Interviewer: The target is thiosulfate sulfurtransferase from Actinomycetota, possibly one domain of it: MVERPCASSGVRDRNRTRAQLMTDIDLTELTERRDELVVLDVRALWEFDGSYGNDCCRRQGHIPGAIHFDVQELLTMGEVEVRERLGLPEGTEVVAYCHSGSRSQMATQALRALGFNARNYRGSWHEYAASDLPLEI
The starting binder is a nanobody: EVQLVESGGGLVQPGGSLRLSCAASGGTSDYTIRGWFRQAPGKEREFVAAINESLGITAYADSVKGRFTISADNSKNTAYLQMNSLKPEDTAVYYCAKSVFFSRTDWGQGTLVTVSS

Folding the sequences together gives this model.
């Protein structure tokens, strides 16, 4: 078996662009505002349910209460189907995350095109899993 | 309807490189996403890479980040996937896709990439 290198996390980077600062959300804000936010996990199902997970992460699962919506589906599904699956009003503040913040960056832009107030948790599962915060499976 | 034709697949040794192309026939519009997906034997299709040229954004699966580069050339209506440092686990049929956000997605027929020593 060939080892997969762990992708660099989206852990806070002081050199982020102005656009990233406007759409990124960090772990502190996410945890402080968790009850106000809709959190969307855009990873594969086996990452979300922890059955296979991300090899480099200490813990497997997802952020509690996160809605699963694989980026593959989100980027290729029609608008009506996305809205029906999400069931959320336009303008809803939605935080997307994945493993390392890369997939969720694209998901964030797709959600903003639909009219959601979408933000990217760039630290994503790599950062969250390294903490002692609760998780679900 | 948009027609997509992949090319550039083949057999390559581990550590090698291939460049996949996805030529589209048909119109383009703003907010077009060009993407690559792959399906290995016995596995589900998985996301590889996507680009939205209008927004200047790319995204990659963790397993390919740093090794693969997606690009597009609007003058040729073609998207590319440069695959470097190929590994046996990259063996799959690679599909390109073209989507306008939340419209119909058009898919290519796929091109086989085999990485084997």
């Amino acid at each position: 078996m060939v080892e997969r290198p762990c992708a660099s996390s989206g852990v806070r980077d002081r050199n982020r662009t102005r656009a990233q600062l406007m759409t990124d959300i960090d772990l502190t804000e996410l945890t402080e505002r968790r009850d106000e936010l809709v959190v969307l996990d855009v990873r594969a199902l086996w990452e979300f349910d922890g059955s296979y997970g991300n090899d480099c992460c200490r813990r497997q699962g997802h952020i509690p209460g996160a809605i699963h919506f694989d980026v593959q589906e989100l980027l290729t599904m029609g608008e009506v189907e996305v809205r029906e699956r999400l069931g959320l009003p336009e303008g809803t503040e939605v935080v997307a995350y994945c493993h390392s913040g890369s997939r969720s960056q694209m998901a964030t832009q797709a959600l903003r095109a639909l009219g959601f107030n979408a933000r990217n948790y760039r630290g994503s599962w790599h950062e969250y899993a390294a903490s002692d915060l609760p998780l679900e499976i | 309807e948009v027609q997509l034709v992949e090319s550039g697949g083949g057999l390559v040794q581990p550590g090698g490189s291939l460049r996949l192309s996805c030529a589209a026939s048909g119109g383009t519009s703003d907010y077009t996403i060009r993407g690559w997906f792959r399906q290995a034997p016995g596995k589900e299709r998985e996301f590889v890479a996507a680009i939205n040229e209008s927004l200047g954004i790319t995204a990659y699966a963790d397993s390919v980040k740093g090794r693969f580069t997606i690009s597009a050339d609007n003058s040729k209506n073609t998207a590319y996937l440069q695959m470097n440092s190929l590994k046996p686990e990259d063996t799959a049929v690679y599909y390109c896709a073209k989507s306008v956000f939340f419209s119909r997605t058009d898919w290519g027929q796929g091109t086989l990439v085999t990485v084997s020593s």
What should a reader know before we go through the edits?

Designer: That everything here, structures and outcomes alike, comes from a computer model's predictions and not from any assay. Also, numbering runs straight along each chain as shown, not by an antibody scheme.

Interviewer: Where does the binder sit?

Designer: On a patch made mostly of target helices, with loop residues G78, H99 and S100 joining in. In the modelled start, the binder's CDR3 residues F101 and F102 rest against target A110, A113 and L114, while T105 meets T76. CDR2 covers the stretch from Q105 to Q109 through N52, L55, I57 and A59. The framework helps too: F37 lies on Q72 and T76, F47 on V71 and R103, and D62 forms a salt bridge with R103.

Interviewer: Begin with A50L. Is this mutant predicted to bind more strongly?

Designer: A50 is in CDR2, with only a faint contact to target M106. The answer is no; it appears to bind much more weakly, so the starting design stays the current lead. The model finds no dependable placement for L50. Leucine is much larger than alanine, so crowding is a likely reason.

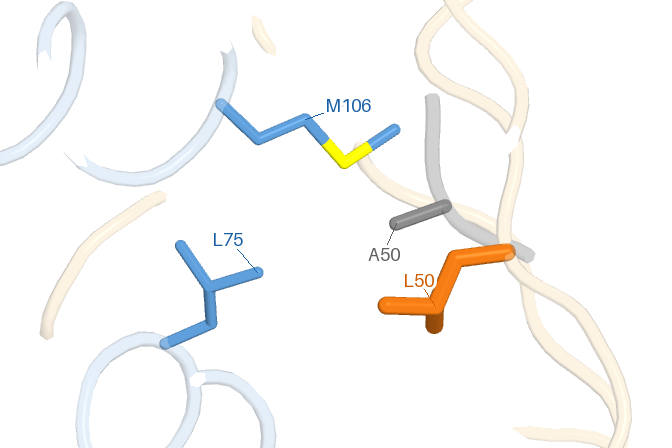
A50L in close-up, with the old side chain gray, the new one orange and target residues L75 and M106 blue. These views use one predicted model apiece and draw its polar contacts as dashes; the description keeps to bonds found in a majority of the models.

Interviewer: True or false: relative to the current lead, T105Y favors binding.

Designer: T105 is in CDR3, where its side chain hydrogen-bonds to the backbone of target T76 and also touches that residue. False; the edit is predicted to disfavor binding, by a wide margin, and the lead is unchanged. Y105 gets no reliable pose, so there are no new contacts to read. Tyrosine's bulk is probably too much for a spot this close to the target.

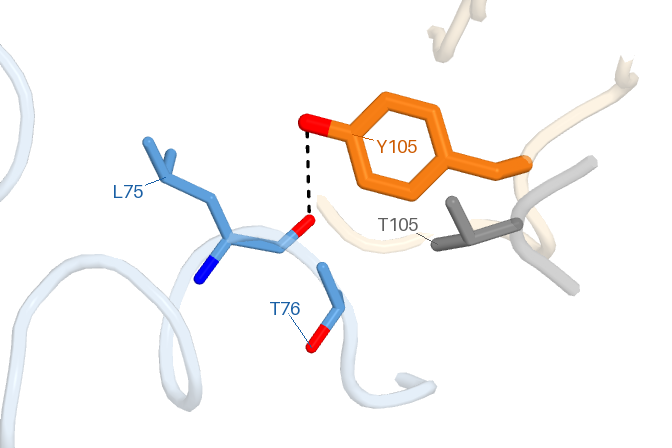
T105Y in close-up, with target residues L75 and T76.

Interviewer: Next, S103K. Does the mutant gain or lose affinity?

Designer: S103 is in CDR3 and has no steady contact with the target. The prediction is that the mutant gains affinity, so S103K is carried forward into the current lead. Yet K103 has no steady contact either. What appears is elsewhere: the binder's N52 now touches and hydrogen-bonds to target Q109. The contacts don't show how a lysine at 103 would bring that about.

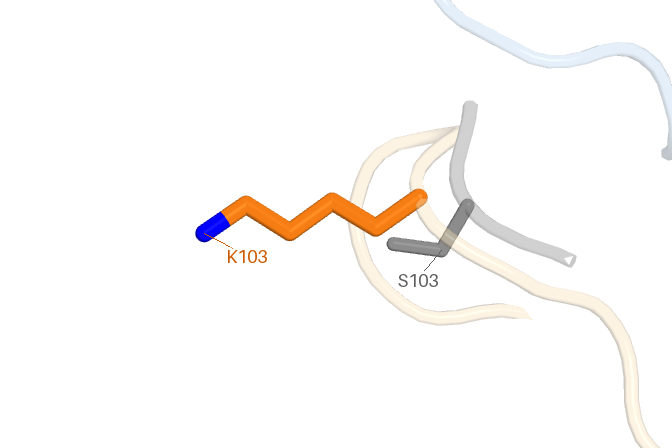
S103K in close-up, with no target residue near enough to be drawn.

Interviewer: F101L, then. Which way does it shift affinity?

Designer: F101 is the CDR3 residue that, in the current lead, sits against target A113. The shift is upward; affinity is predicted to rise, and F101L joins the lead. L101 reaches L75 and A110 instead, although N52 loses its contacts with Q109. Perhaps the smaller leucine, still hydrophobic, fits better among these side chains.

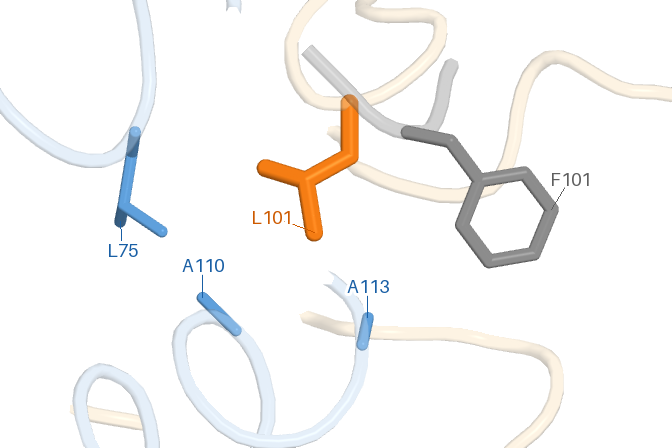
F101L in close-up, with target residues L75, A110 and A113.

Interviewer: Now three edits at once, I57H + S99L + F102W. Any binding benefit?

Designer: In the lead, CDR2's I57 lies on target Q105 and Q109. In CDR3, S99 just grazes L75, while F102 covers E79, V82, A110 and L114 and shares a backbone hydrogen bond with E79. As for benefit, none is predicted; the trio is a serious liability, and the lead stays put. None of the three new residues has a trustworthy pose, and this mutant alone can't say which edit does the damage.

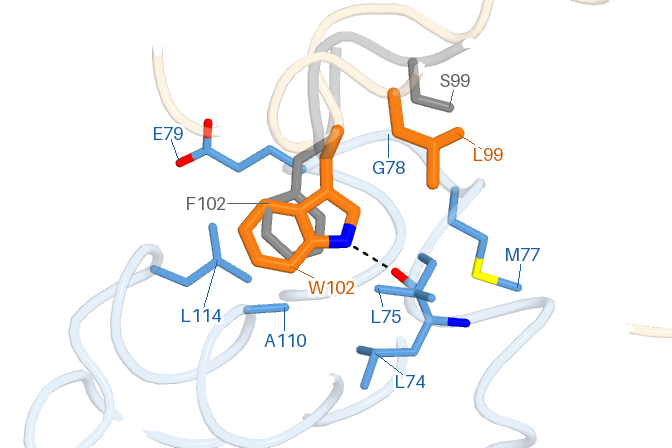
F102W and S99L in close-up, with target residues L74, L75, M77, G78, E79, A110 and L114.

Interviewer: Is N52M predicted to bind more strongly?

Designer: N52, in CDR2, rests on target M106. No, the mutant appears comparable, and the lead keeps N52. M52 holds the same contact with M106. Around it, the binder's K65 gains a hydrogen bond to S100 while W107 lets go of T76. A flexible, hydrophobic methionine seems to serve about as well as asparagine beside another methionine.

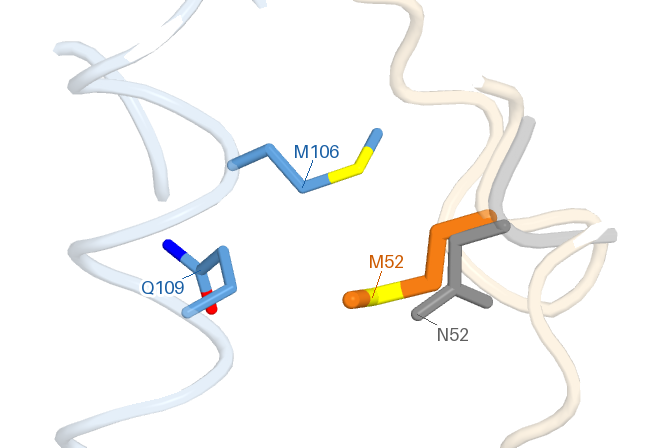
N52M in close-up, with target residues M106 and Q109.

Interviewer: True or false: F102G favors binding.

Designer: F102 still has the broad contact I described, over E79, V82, A110 and L114, plus the backbone bond with E79. False; the edit is predicted to disfavor binding strongly, and it is not kept. G102 retains the backbone bond but loses all the side-chain contact. Since this is a single edit, it suggests that the hydrophobic ring matters here, and that the backbone bond can't make up for it.

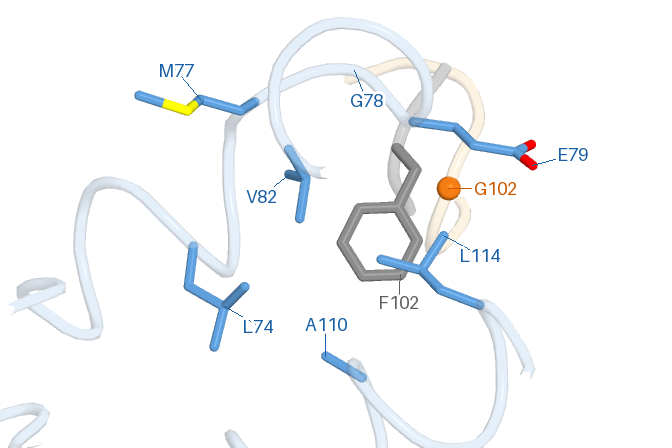
F102G in close-up, with target residues L74, M77, G78, E79, V82, A110 and L114.

Interviewer: At the same position, does F102Y gain or lose affinity?

Designer: The residue being replaced is the same F102, with the same neighbors. Neither; predicted affinity is essentially unchanged, so F102 stays in the lead. Y102 keeps every one of those contacts and adds a side-chain hydrogen bond to the backbone of A110. The binder's Y31 also reaches A113. The aromatic ring is preserved, which probably explains why little is lost, but the extra bond brings no visible gain.

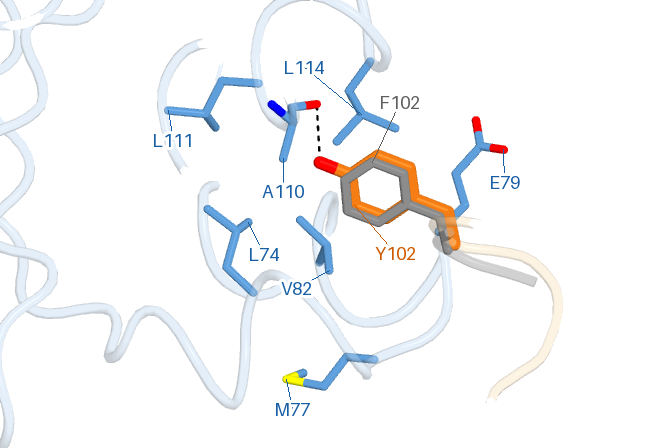
F102Y in close-up, with target residues L74, M77, E79, V82, A110, L111 and L114.

Interviewer: And I57R? Which direction?

Designer: I57 is the CDR2 residue lying on target Q105 and Q109. Downward; affinity is predicted to drop sharply, and the lead is unchanged. R57 has no pose worth reading. Arginine is long and charged where isoleucine is compact and hydrophobic, so a poor fit is the likely cause.

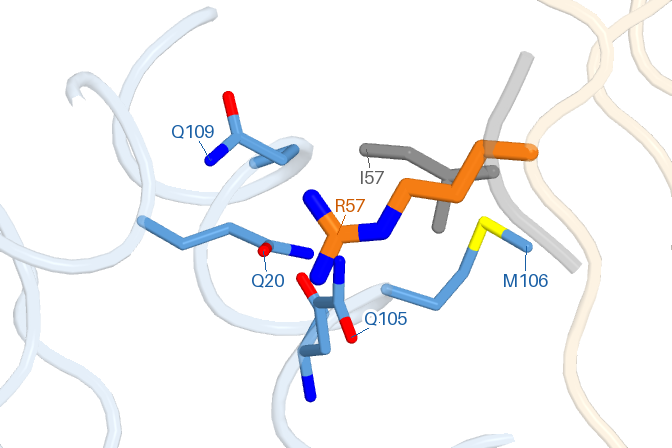
I57R in close-up, the mutant laid onto the earlier design's pose, with target residues Q20, Q105, M106 and Q109.

Interviewer: Another trio: R34W + I57T + T105K. Any binding benefit?

Designer: R34, in CDR1, has no steady target contact. I57 lies on Q105 and Q109, and T105 touches and hydrogen-bonds to T76. Yes, a benefit is predicted, and all three edits enter the current lead. T57 now hydrogen-bonds to Q109, whereas W34 and K105 have no steady contact. The binder's I33 picks up M106 and A110, while F102 loses its backbone bond to E79. The gain belongs to the set; nothing here divides it among the three.

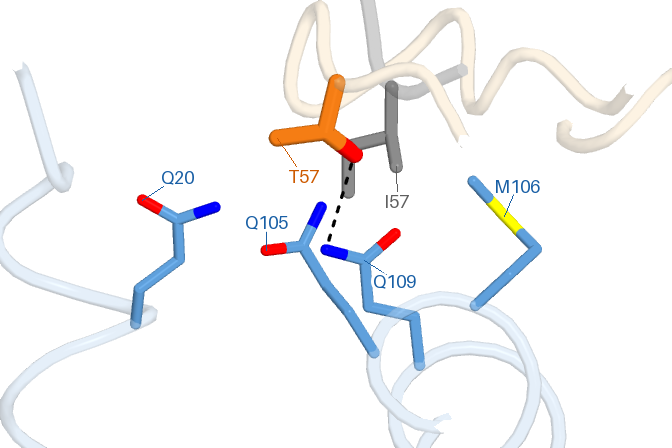
I57T in close-up, with target residues Q20, Q105, M106 and Q109.

Interviewer: Is L101M predicted to bind more strongly than this new lead?

Designer: L101, in CDR3, now sits against target L114. No, the two appear comparable, and L101 stays. M101 keeps L114 and adds contact with E79. Both side chains are hydrophobic and similar in size, which likely makes them interchangeable here.

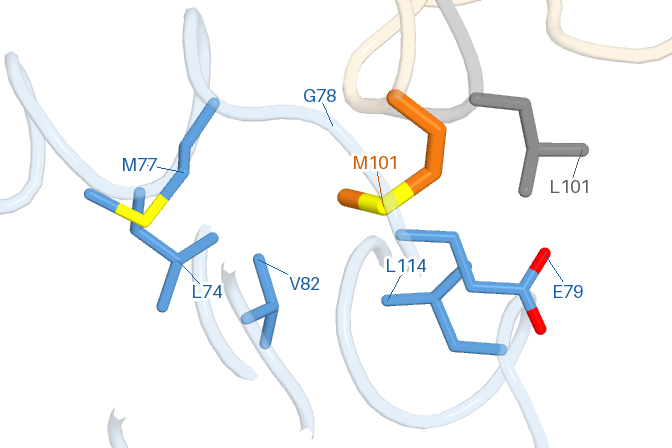
L101M in close-up, with target residues L74, M77, G78, E79, V82 and L114.

Interviewer: True or false: S99D favors binding.

Designer: S99 is the CDR3 residue that only grazes target L75. False; the edit is predicted to disfavor binding, and heavily, so S99 remains. D99 has no dependable pose. A negative charge next to a hydrophobic leucine is probably unwelcome.

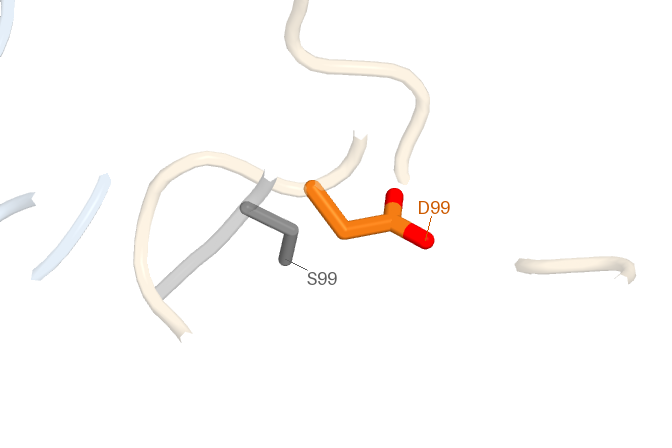
S99D in close-up, with no target residue near enough to be drawn.

Interviewer: A97L: gain or loss?

Designer: A97 opens CDR3 and makes only marginal contact with target T76. The mutant is predicted to lose a great deal of affinity, and the lead stands. L97 does no more with T76 than alanine did. Meanwhile I33 comes away from M106 and A110, and R45 from Q72, though T57, A59 and L101 each pick up a contact. The larger side chain may be disturbing how the binder settles.

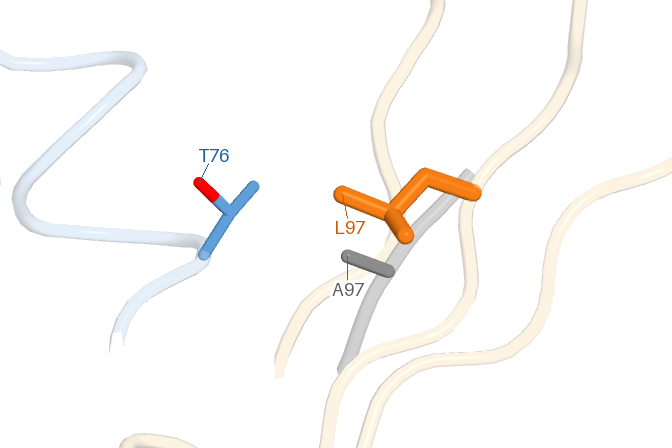
A97L in close-up, with target residue T76.

Interviewer: Back to 105 with K105A. Which way does affinity go?

Designer: K105, which came in with the second trio, has no steady contact with the target. Upward; affinity is predicted to rise, and K105A is carried forward. A105 touches T76 and shares a backbone hydrogen bond with it. Nearby, S99 hydrogen-bonds to the backbone of L75, and R104 forms a salt bridge with E81. A few contacts go, including I33 with A110. Alanine's small size probably lets the loop come close.

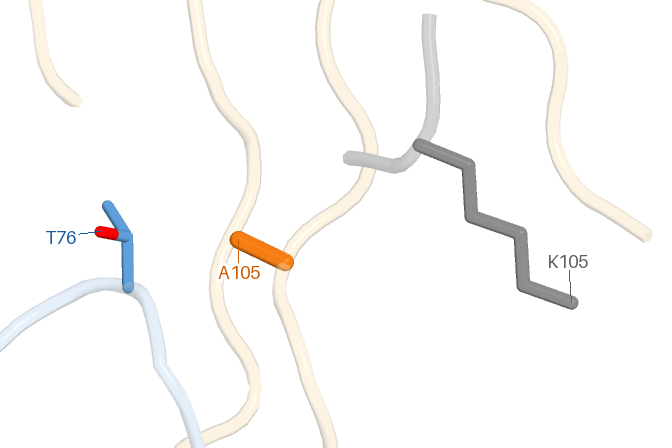
K105A in close-up, the old binder laid onto the new pose, with target residue T76.

Interviewer: Any binding benefit from R104L?

Designer: R104 is the CDR3 residue holding that salt bridge with target E81. None; it's predicted to be a major liability, and R104 stays. L104 only brushes T76 and G78. I33 gains L75 and A110, but R45 loses its hydrogen bonds to Q72, and S99 its bond to L75. Leucine has no charge to offer E81, which is the simplest explanation.

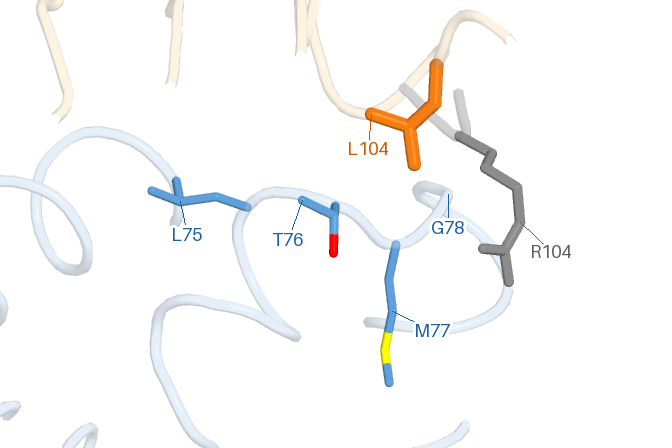
R104L in close-up, the old binder laid onto the new pose, with target residues L75, T76, M77 and G78.

Interviewer: So which design is the overall best?

Designer: The lead that K105A produced. Relative to the start it carries R34W + I57T + F101L + S103K + T105A, and it is predicted to bind far better: EVQLVESGGGLVQPGGSLRLSCAASGGTSDYTIWGWFRQAPGKEREFVAAINESLGTTAYADSVKGRFTISADNSKNTAYLQMNSLKPEDTAVYYCAKSVLFKRADWGQGTLVTVSS

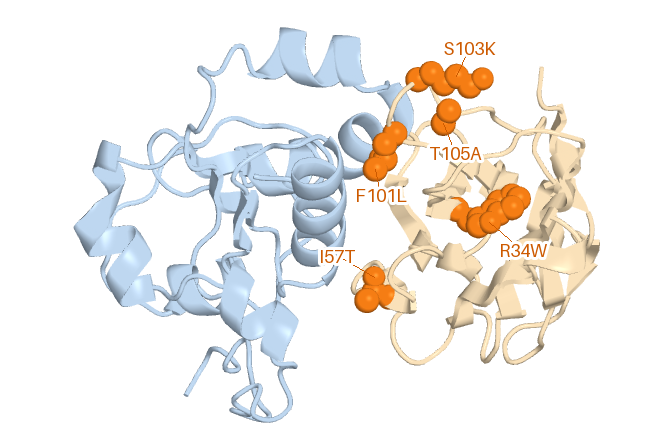
The whole final complex, with the target pale blue, the binder pale orange and the side chains that differ from the start shown as orange spheres.

Interviewer: What does this target want from a binder?

Designer: In CDR3, the predictions favor an aromatic ring at 102, over E79, A110 and L114: phenylalanine and tyrosine do about equally well, and glycine does badly. At 101 they favor a medium-sized hydrophobic side chain, with leucine ahead of phenylalanine and level with methionine. At 104 they favor a positive charge facing E81. At 105, against T76, alanine beats lysine and tyrosine fails, though alanine is never compared directly with the original threonine.

Interviewer: And beyond those?

Designer: Keep 50 and 97 small, since leucine is costly at both. Avoid a negative charge at 99, where serine can bond to the backbone of L75. Avoid arginine at 57; threonine there can bond to Q109, but its merit is uncertain because it arrives with two other edits, as does tryptophan at 34. Position 52 is tolerant, taking asparagine or methionine. Lysine at 103 is favored for reasons the contacts don't reveal. The framework contacts, such as D62 with R103 and F47 with V71, are never edited, so keeping them is simply the cautious choice.